# Mutating a nanobody against a recombinase domain-containing protein

A phenylalanine on one of the target's strands marked the site, with several residues of the nanobody's CDR3 loop gathered around it and a target helix lying alongside. The target was a resolvase/invertase-type recombinase catalytic domain-containing protein from an Actinomycetes bacterium, and the sequence used may be just one domain of it.

Target sequence: MWQAYVRFSSGSTTRADVAEDEEDARKALEDAMNQLKSNGIATVGPSLVVTQDDLEFIKLEQKQQDR

Starting nanobody: QVQLVESGGGLVQPGGSLRLSCAASGFTSSSYSMAWFRQAPGKEREGVSWLDDDGGSTTYVDSVKDRFTISRHNANNTVYLQMNMLKPEDTAIYYCAAARVFLPPKRPEDYDYWGQGTQVTVSS

Modelled complex:
């Protein structure tokens, strides 16, 4: 599972599951960034809504395994 | 495997111009943001200019706005910083930095890859 690590302008962070395959996850985030630039708002993964004013950066990471 | 190599620094008189280059290698995807930072003697490293992962959005620290221009040339994976109307207070070591992120982080701590730095000296 590949996740979006999201840093907000406030300094807060969160993670959202995006896709099992790295390439699919990258394309989904590229699409979300295009929506953000066009509309000022985008959804990352299933339900995380972000706005251009709140967002500092997004990083694509592979989900950390327990142990 | 990721390497950033700066070039183009030097000694210039006030009002002069320099163009810095940052050649990037080892990036196999285009999903990386770039920034220029600078550090003057005895000061903390400060951000100068930021470029998002696709090169479409640029920002600058207020003190260099309208004098410096950041650009990306994707064909050779090189980022440029055109510095015009240079002032003595622009004297610093200039660093290129990169991170595999969408949208450029503001703080140097969030960048994973750094060049060696290139000295810019503006002397009256």
């Amino acid at each position: 599972m590949w996740q979006a690590y999201v840093r907000f302008s406030s300094g807060s962070t969160t993670r959202a599951d995006v896709a099992e395959d790295e390439e699919d996850a990258r394309k989904a985030l590229e699409d979300a960034m295009n929506q953000l630039k066009s509309n000022g708002i985008a959804t990352v993964g299933p339900s995380l809504v972000v706005t251009q004013d709140d967002l500092e950066f997004i990083k694509l990471e592979q989900k950390q395994q327990d142990r | 495997q990721v390497q950033l190599v700066e070039s183009g620094g030097g000694l210039v008189q006030p009002g002069g111009s320099l163009r810095l280059s940052c050649a990037a290698s080892g990036f196999t995807s285009s999903s990386y943001s770039m920034a220029w930072f600078r550090q003057a003697p005895g000061k903390e490293r400060e951000g100068v200019s930021w470029l998002d992962d696709d090169g479409g959005s640029t920002t600058y620290v207020d003190s260099v706005k309208d004098r410096f221009t950041i650009s990306r040339h994707n064909a050779n994976n090189t980022v440029y910083l055109q510095m015009n109307m240079l002032k003595p207070e622009d004297t610093a070591i200039y660093y290129c930095a990169a991170a595999r992120v969408f949208l450029p982080p503001k703080r140097p701590e969030d960048y994973d890859y750094w060049g060696q730095g290139t000295q810019v000296t503006v002397s009256s």

All structures and binding outcomes here were computed, and none was measured. Numbering runs sequentially along each chain and follows no antibody scheme.

In the starting model, the binder's Val101, Leu103, Pro105 and Asp110 surrounded that target phenylalanine, Phe57, while the binder's Phe102 rested against the helix. Salt bridges joined binder Asp52 and Asp54 to target Lys37, binder Asp110 to target Arg7, and binder Asp112 to target Lys59. A script chose the mutations and built each candidate on the working design, the best one found up to that point.

## Candidate 1: D54S

The binder's Asp54, in CDR2, formed a salt bridge with Lys37 on the target helix. The D54S variant looked like a better binder than the starting design in the prediction. Serine held Lys37 through a hydrogen bond. Since binder Asp52 already paired with that lysine, a second carboxylate may have cost more in lost hydration than it returned. D54S was carried forward.

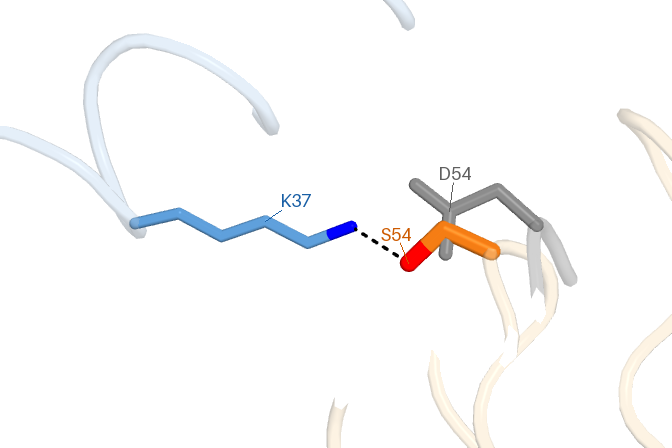
D54S beside target Lys37, with the old side chain in gray, the new one in orange and the target residue in blue. Only one of the repeated predictions is pictured each time, with dashes for its possible hydrogen bonds; the text follows the consensus of the predictions, so the two can differ.

## Candidate 2: S31D/L103G

The binder's Ser31, in CDR1, had no lasting target contact, while its Leu103 now lay against target Met33, Leu55 and Phe57. Following S31D/L103G, predicted binding was enhanced. Asp31 found no steady partner either, and Gly103 only grazed target Met33, Glu56 and Phe57. Glycine may have let the loop settle more comfortably, but the contacts did not explain the gain, and neither mutation was tested alone. Both entered the working design.

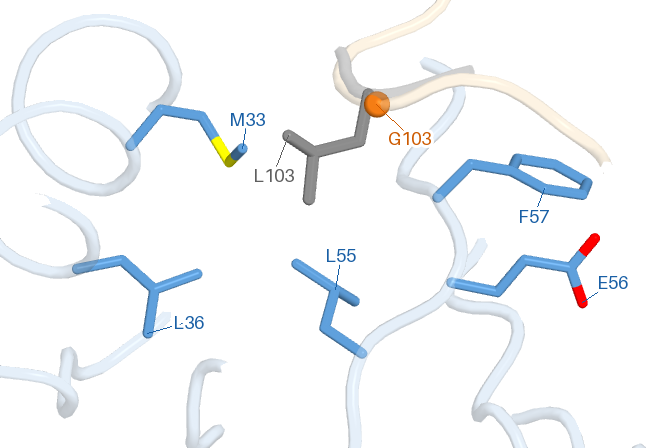
L103G with target Met33, Leu36, Leu55, Glu56 and Phe57.

## Candidate 3: D52W/R100W

In the binder, Asp52 of CDR2 paired with target Lys37, and Arg100 of CDR3 sat near the similarly charged target Arg26. Against the working design, the variant lost heavily on predicted affinity. Trp52 made no steady contact, Trp100 leaned on target Arg26 and Leu60, and binder Phe102 lost its packing against target Ile58. The missing salt bridge or a loop displaced by the added bulk could have been responsible. Neither mutation was kept.

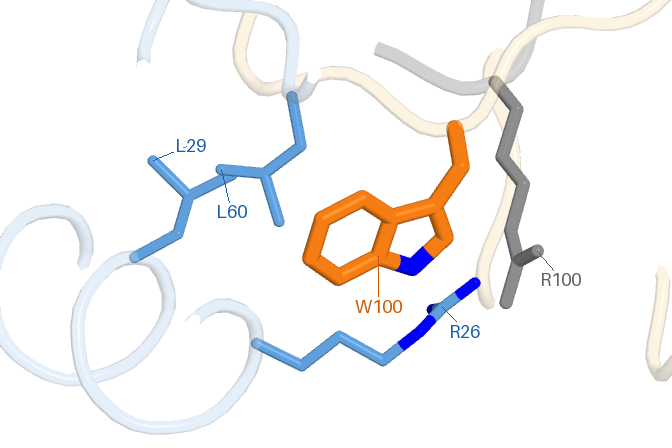
R100W with target Arg26, Leu29 and Leu60.

## Candidate 4: D110E

The binder's Asp110, in CDR3, bridged to target Arg7 and touched Phe57, close to the negative charge of target Glu56. D110E was predicted to make the binder looser than the working design. Glutamate kept the Arg7 and Phe57 contacts and was no longer near Glu56, so the contacts offered no clear cause. Its extra methylene may have fitted the space less well. Asp110 stayed.

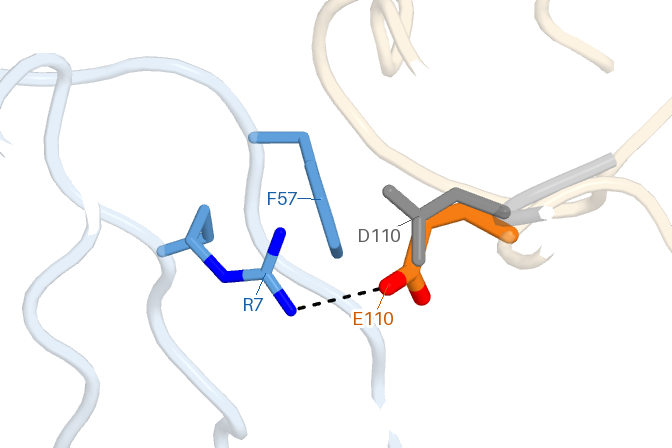
D110E with target Arg7 and Phe57.

## Candidate 5: P105V

The binder's Pro105, midway along CDR3, rested on target Phe57. In the model, the P105V variant looked like a far worse binder than the working design. It could not be placed reliably on the target, so no new contacts could be read. Valine is also nonpolar, which suggested that proline's ring shape or its restraint on the backbone was what counted. The mutation was dropped.

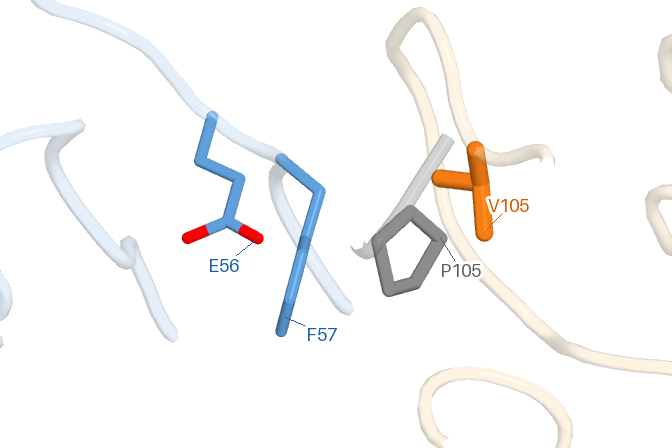
P105V with target Glu56 and Phe57.

## Candidate 6: D110G

This mutation replaced the binder's Asp110, the partner of target Arg7 and Phe57, with glycine. Following D110G, computed binding was sharply reduced. No trustworthy arrangement of the complex emerged. Glycine has no side chain to supply charge or packing, and it may also have slackened the loop. The working design was unchanged.

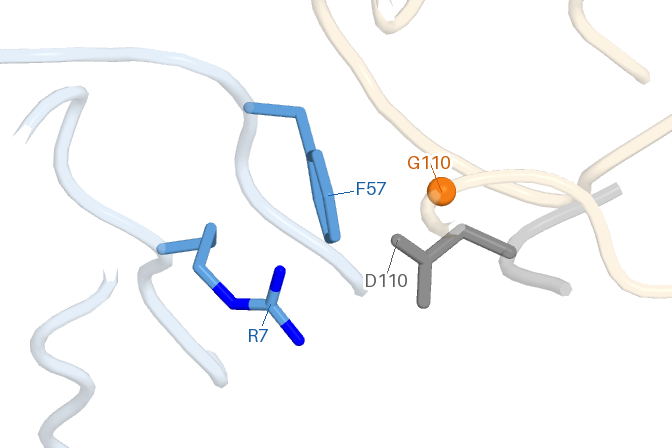
D110G with target Arg7 and Phe57.

## Candidate 7: R107L

The binder's Arg107, in CDR3, lay near another positive charge, target Arg7. Against the working design, R107L roughly tied on modelled affinity. Leucine removed that pairing of like charges and just brushed target Glu56. The repulsion had probably been mild, perhaps screened by water or offset by binder Asp110. Arg107 was retained.

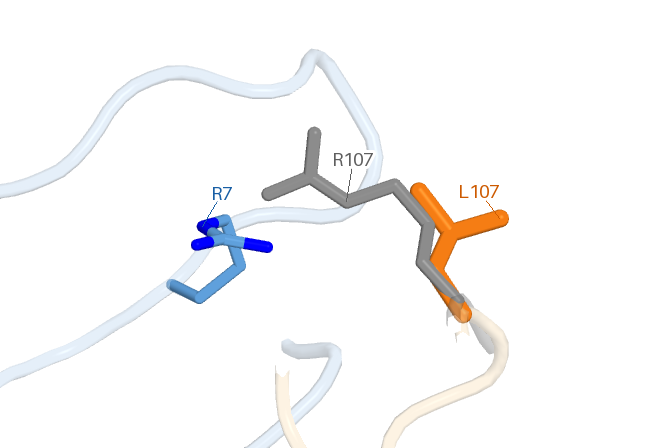
R107L with target Arg7.

## Candidate 8: K106Y

The binder's Lys106, in CDR3, made a backbone hydrogen bond to target Glu56. By prediction, K106Y left the binder neither tighter nor looser. Tyrosine preserved the bond and added packing against Glu56. A main-chain bond can survive a change of side chain, which may explain the tolerance. The mutation was not adopted.

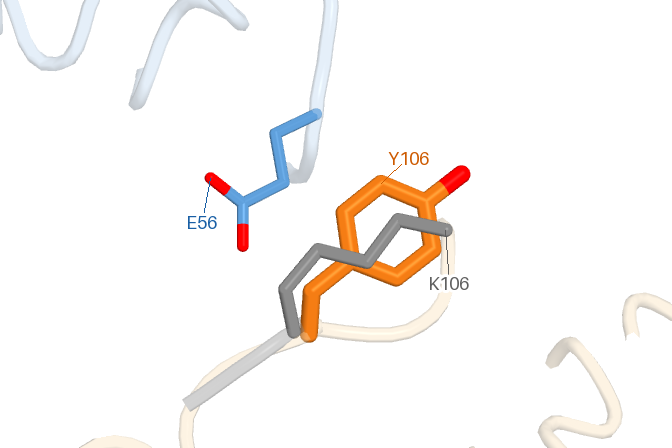
K106Y with target Glu56.

## Candidate 9: K106R

The same binder lysine, bonded through its backbone to target Glu56, next became arginine. The K106R variant looked like neither a better nor a worse binder in the model. Like tyrosine, arginine kept the bond and lay against Glu56. With aromatic and cationic residues performing alike, the backbone seemed to be the useful part of this position. Lys106 stayed.

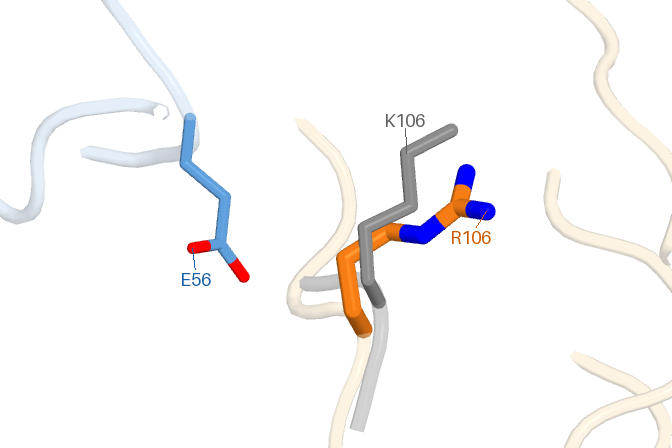
K106R with target Glu56.

## Candidate 10: F102D

The binder's Phe102 nestled among target Leu29, Glu30, Met33 and Ile58, and shared a main-chain hydrogen bond with Ile58. Following F102D, predicted binding fell steeply. The model gave no dependable placement for this variant. A short, charged side chain was probably a poor match for a largely nonpolar patch bordered by a glutamate. The mutation was discarded.

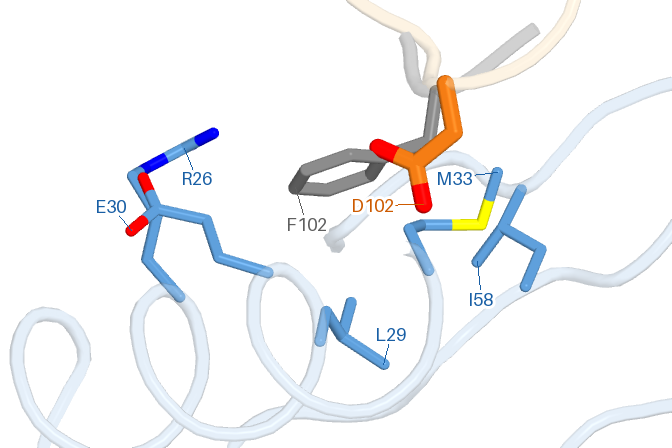
F102D laid onto the earlier design's pose, with target Arg26, Leu29, Glu30, Met33 and Ile58.

## Candidate 11: D110L

Leucine took the place of binder Asp110, which paired with target Arg7 beside Glu56 and Phe57. Against the working design, D110L lost by a wide margin on computed affinity. Leucine contacted Glu56 and Phe57 but could not bridge to Arg7. The binder also lost its Lys106 bond to target Glu56 and its Asp112 bridge to target Lys59.

Elsewhere, binder Arg107 paired with target Glu56, binder Phe102 reached target Arg26, and binder Asp53 came near the like-charged target Glu30. These scattered shifts suggested that the Arg7 salt bridge had helped to align the whole loop. Asp110 was kept.

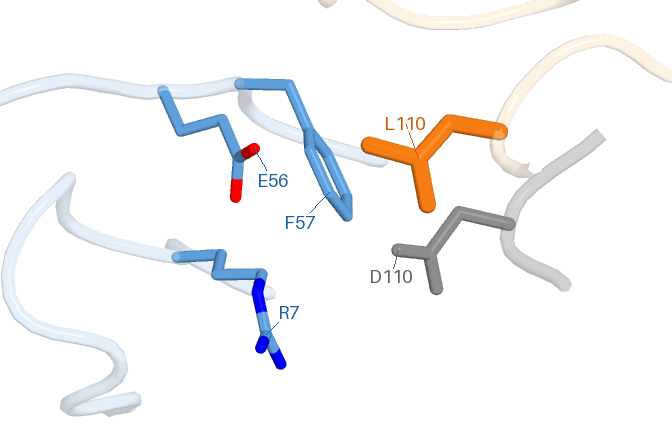
D110L with target Arg7, Glu56 and Phe57.

## Candidate 12: F102E

Glutamate replaced the binder's Phe102, whose ring lay between the target helix and Ile58. F102E was expected to make a much looser binder. The main-chain bond to Ile58 survived, as did contact with target Leu29 and Met33, but packing against Glu30 and Ile58 disappeared. As with aspartate, trading an aromatic surface for a carboxylate was the likely cost. The candidate was set aside.

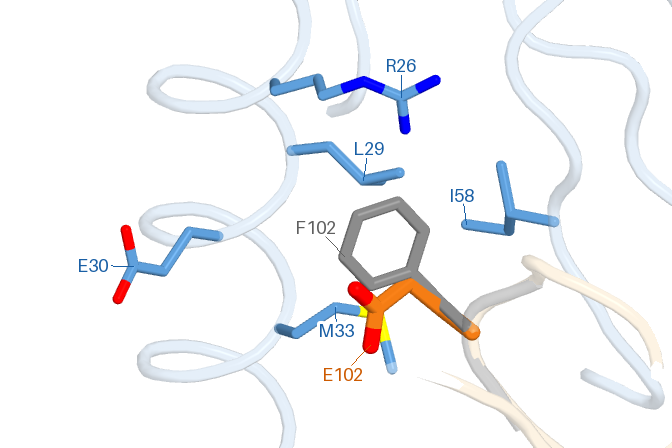
F102E with target Arg26, Leu29, Glu30, Met33 and Ile58.

## Candidate 13: P104R

The binder's Pro104, in CDR3, made only glancing contact with target Glu56. The P104R variant looked like a better binder than the working design in the prediction. Arg104 formed a hydrogen bond with Glu56, backbone to backbone. Proline lacks an amide hydrogen and restricts the chain, so the gain may have come from freeing the backbone more than from arginine's charge. P104R joined the working design.

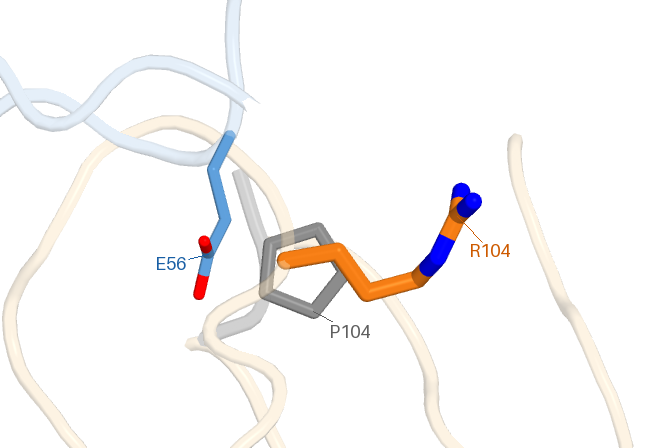
P104R with target Glu56.

## Candidate 14: F102L/D112E

The binder's Phe102 contacted target Leu29, Glu30, Met33 and Ile58, and its Asp112, late in CDR3, paired with target Lys59. Following F102L/D112E, modelled binding was greatly reduced. Both new residues kept their predecessors' partners, and binder Lys106 gained packing against target Glu56, so the contacts did not account for the loss. Leucine may have filled the patch less fully, or glutamate may have strained the bridge, but the effects could not be separated. Both were dropped.

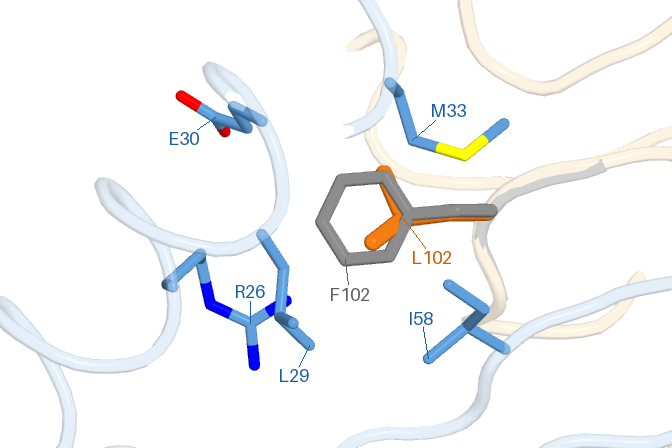
F102L with target Arg26, Leu29, Glu30, Met33 and Ile58.

## Candidate 15: R104K/P105G

The binder's Arg104 bonded to the backbone of target Glu56, and its neighbour Pro105 sat against target Phe57. Against the working design, the variant lost badly on predicted affinity. Its position on the target was too uncertain to interpret. Losing Pro105 was the more plausible cause, given the P105V result and lysine's ability to make the same backbone bond as arginine, although neither mutation was isolated. Neither was carried forward.

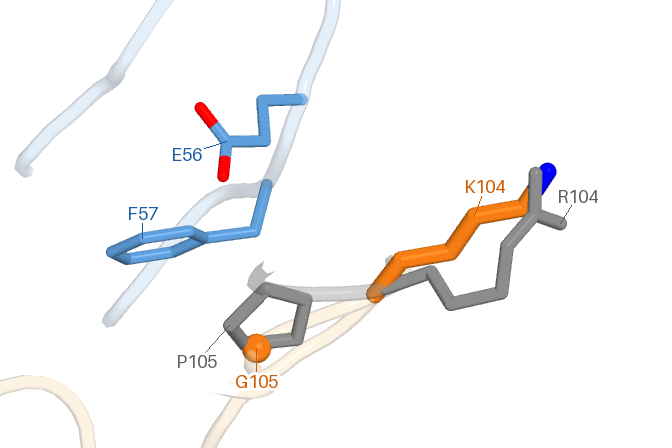
R104K/P105G with target Glu56 and Phe57.

## Candidate 16: F102W

Tryptophan replaced binder Phe102 in the patch formed by target Leu29, Glu30, Met33 and Ile58. F102W was predicted to make the binder neither tighter nor looser. The larger ring kept those contacts and reached target Arg26 and Leu60, with the main-chain bond intact. The patch appeared to accept either aromatic residue, with little to gain at its rim. Phe102 remained.

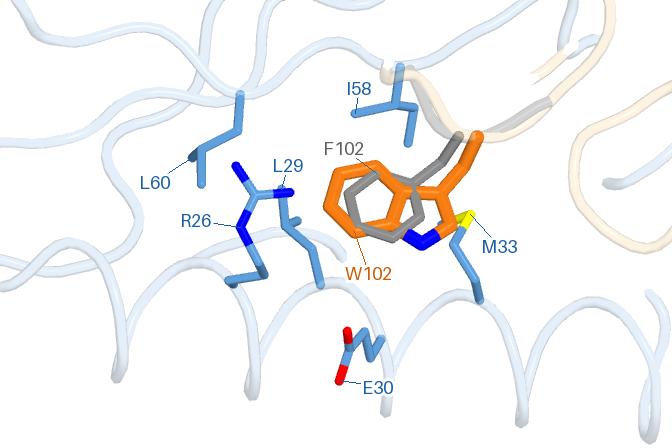
F102W with target Arg26, Leu29, Glu30, Met33, Ile58 and Leu60.

## Candidate 17: R100G

The binder's Arg100 now lay against target Arg26, positive charge beside positive charge. In the model, the R100G variant looked like a worse binder than the working design. Gly100 merely skimmed target Lys59, while binder Asp31 gained a salt bridge to Arg26 and came near the like-charged target Glu30. Arginine's packing may have outweighed its repulsion, or glycine may have made the loop too mobile. Arg100 was kept.

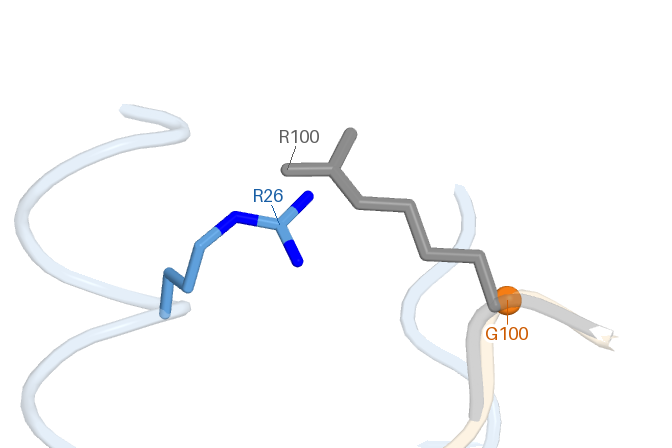
R100G with target Arg26.

## Candidate 18: V101Y

The binder's Val101, in CDR3, touched Phe57 and Lys59 on the target strand. Following V101Y, computed binding was much reduced. Tyrosine kept both contacts and added a hydrogen bond to Lys59, which left the loss unexplained. One possibility was that its ring was too bulky for a space suited to valine. The mutation was not kept.

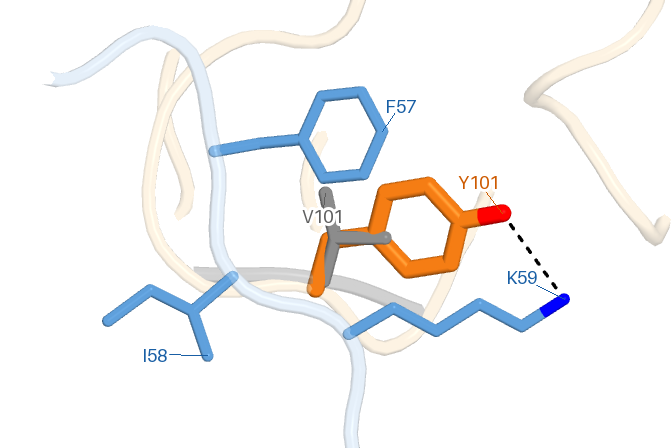
V101Y with target Phe57, Ile58 and Lys59.

## Candidate 19: S54D/F102W

By this stage the binder's Ser54 made only faint contact with target Lys37, while its Phe102 still lay between the helix and target Ile58. Against the working design, the variant about tied on predicted affinity. Asp54 restored the Lys37 salt bridge, and Trp102 again extended to target Arg26 and Leu60. Because F102W alone had also tied, the bridge seemed to add little, and serine's earlier advantage may have depended on its surroundings. Neither mutation was adopted.

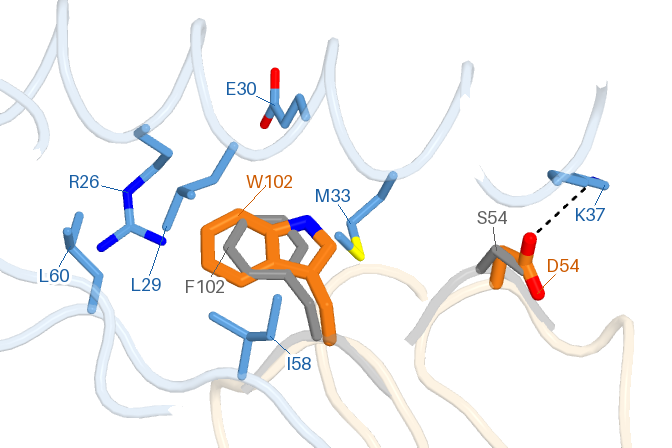
S54D/F102W with target Arg26, Leu29, Glu30, Met33, Lys37, Ile58 and Leu60.

## The final design: S31D/D54S/L103G/P104R

Candidate 13 was the best design overall. It was predicted to bind far better than the starting nanobody, with moderate confidence in the modelled interface.

Final sequence: QVQLVESGGGLVQPGGSLRLSCAASGFTSSDYSMAWFRQAPGKEREGVSWLDDSGGSTTYVDSVKDRFTISRHNANNTVYLQMNMLKPEDTAIYYCAAARVFGRPKRPEDYDYWGQGTQVTVSS

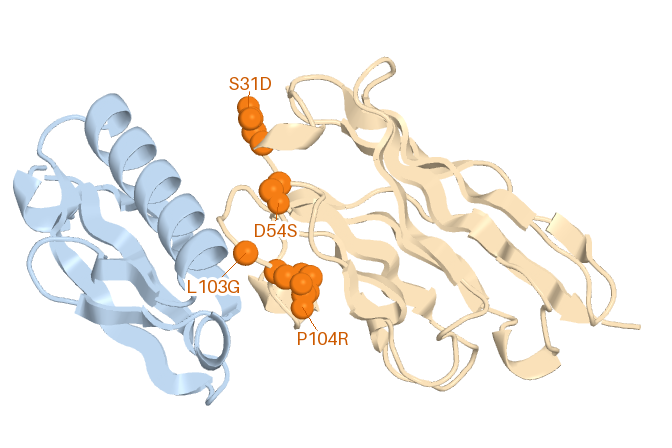
The final complex, with the target in pale blue, the binder in pale orange and the side chains that differ from the start as orange spheres.

## What the predictions favored

The predictions favored a CDR3 loop that followed the target strand from Glu56 to Lys59, held by backbone hydrogen bonds from binder positions 102, 104 and 106. Position 102 suited an aromatic ring, phenylalanine or tryptophan, against target Leu29, Glu30, Met33 and Ile58. Around target Phe57, the preferred binder residues were a compact valine at 101, proline at 105 and aspartate at 110, where even glutamate fared worse despite keeping the bridge to target Arg7. Binder Arg100 against target Arg26 and binder Asp112 against target Lys59 completed the interface.

Binder position 104 did better with arginine than proline, probably because its backbone could then bond to the strand. Glycine at 103 was favored together with Asp31, and position 54 did not need a charge. Positions 106 and 107 tolerated the substitutions tried without benefiting from them.

The predictions argued against an acid at binder position 102, tyrosine at 101, glycine at 100, and replacing Pro105 or Asp110. They also disfavored the pairs D52W/R100W and F102L/D112E. Extra contacts were a poor guide to predicted affinity, which seemed to depend more on keeping the loop's shape and its fit along the strand.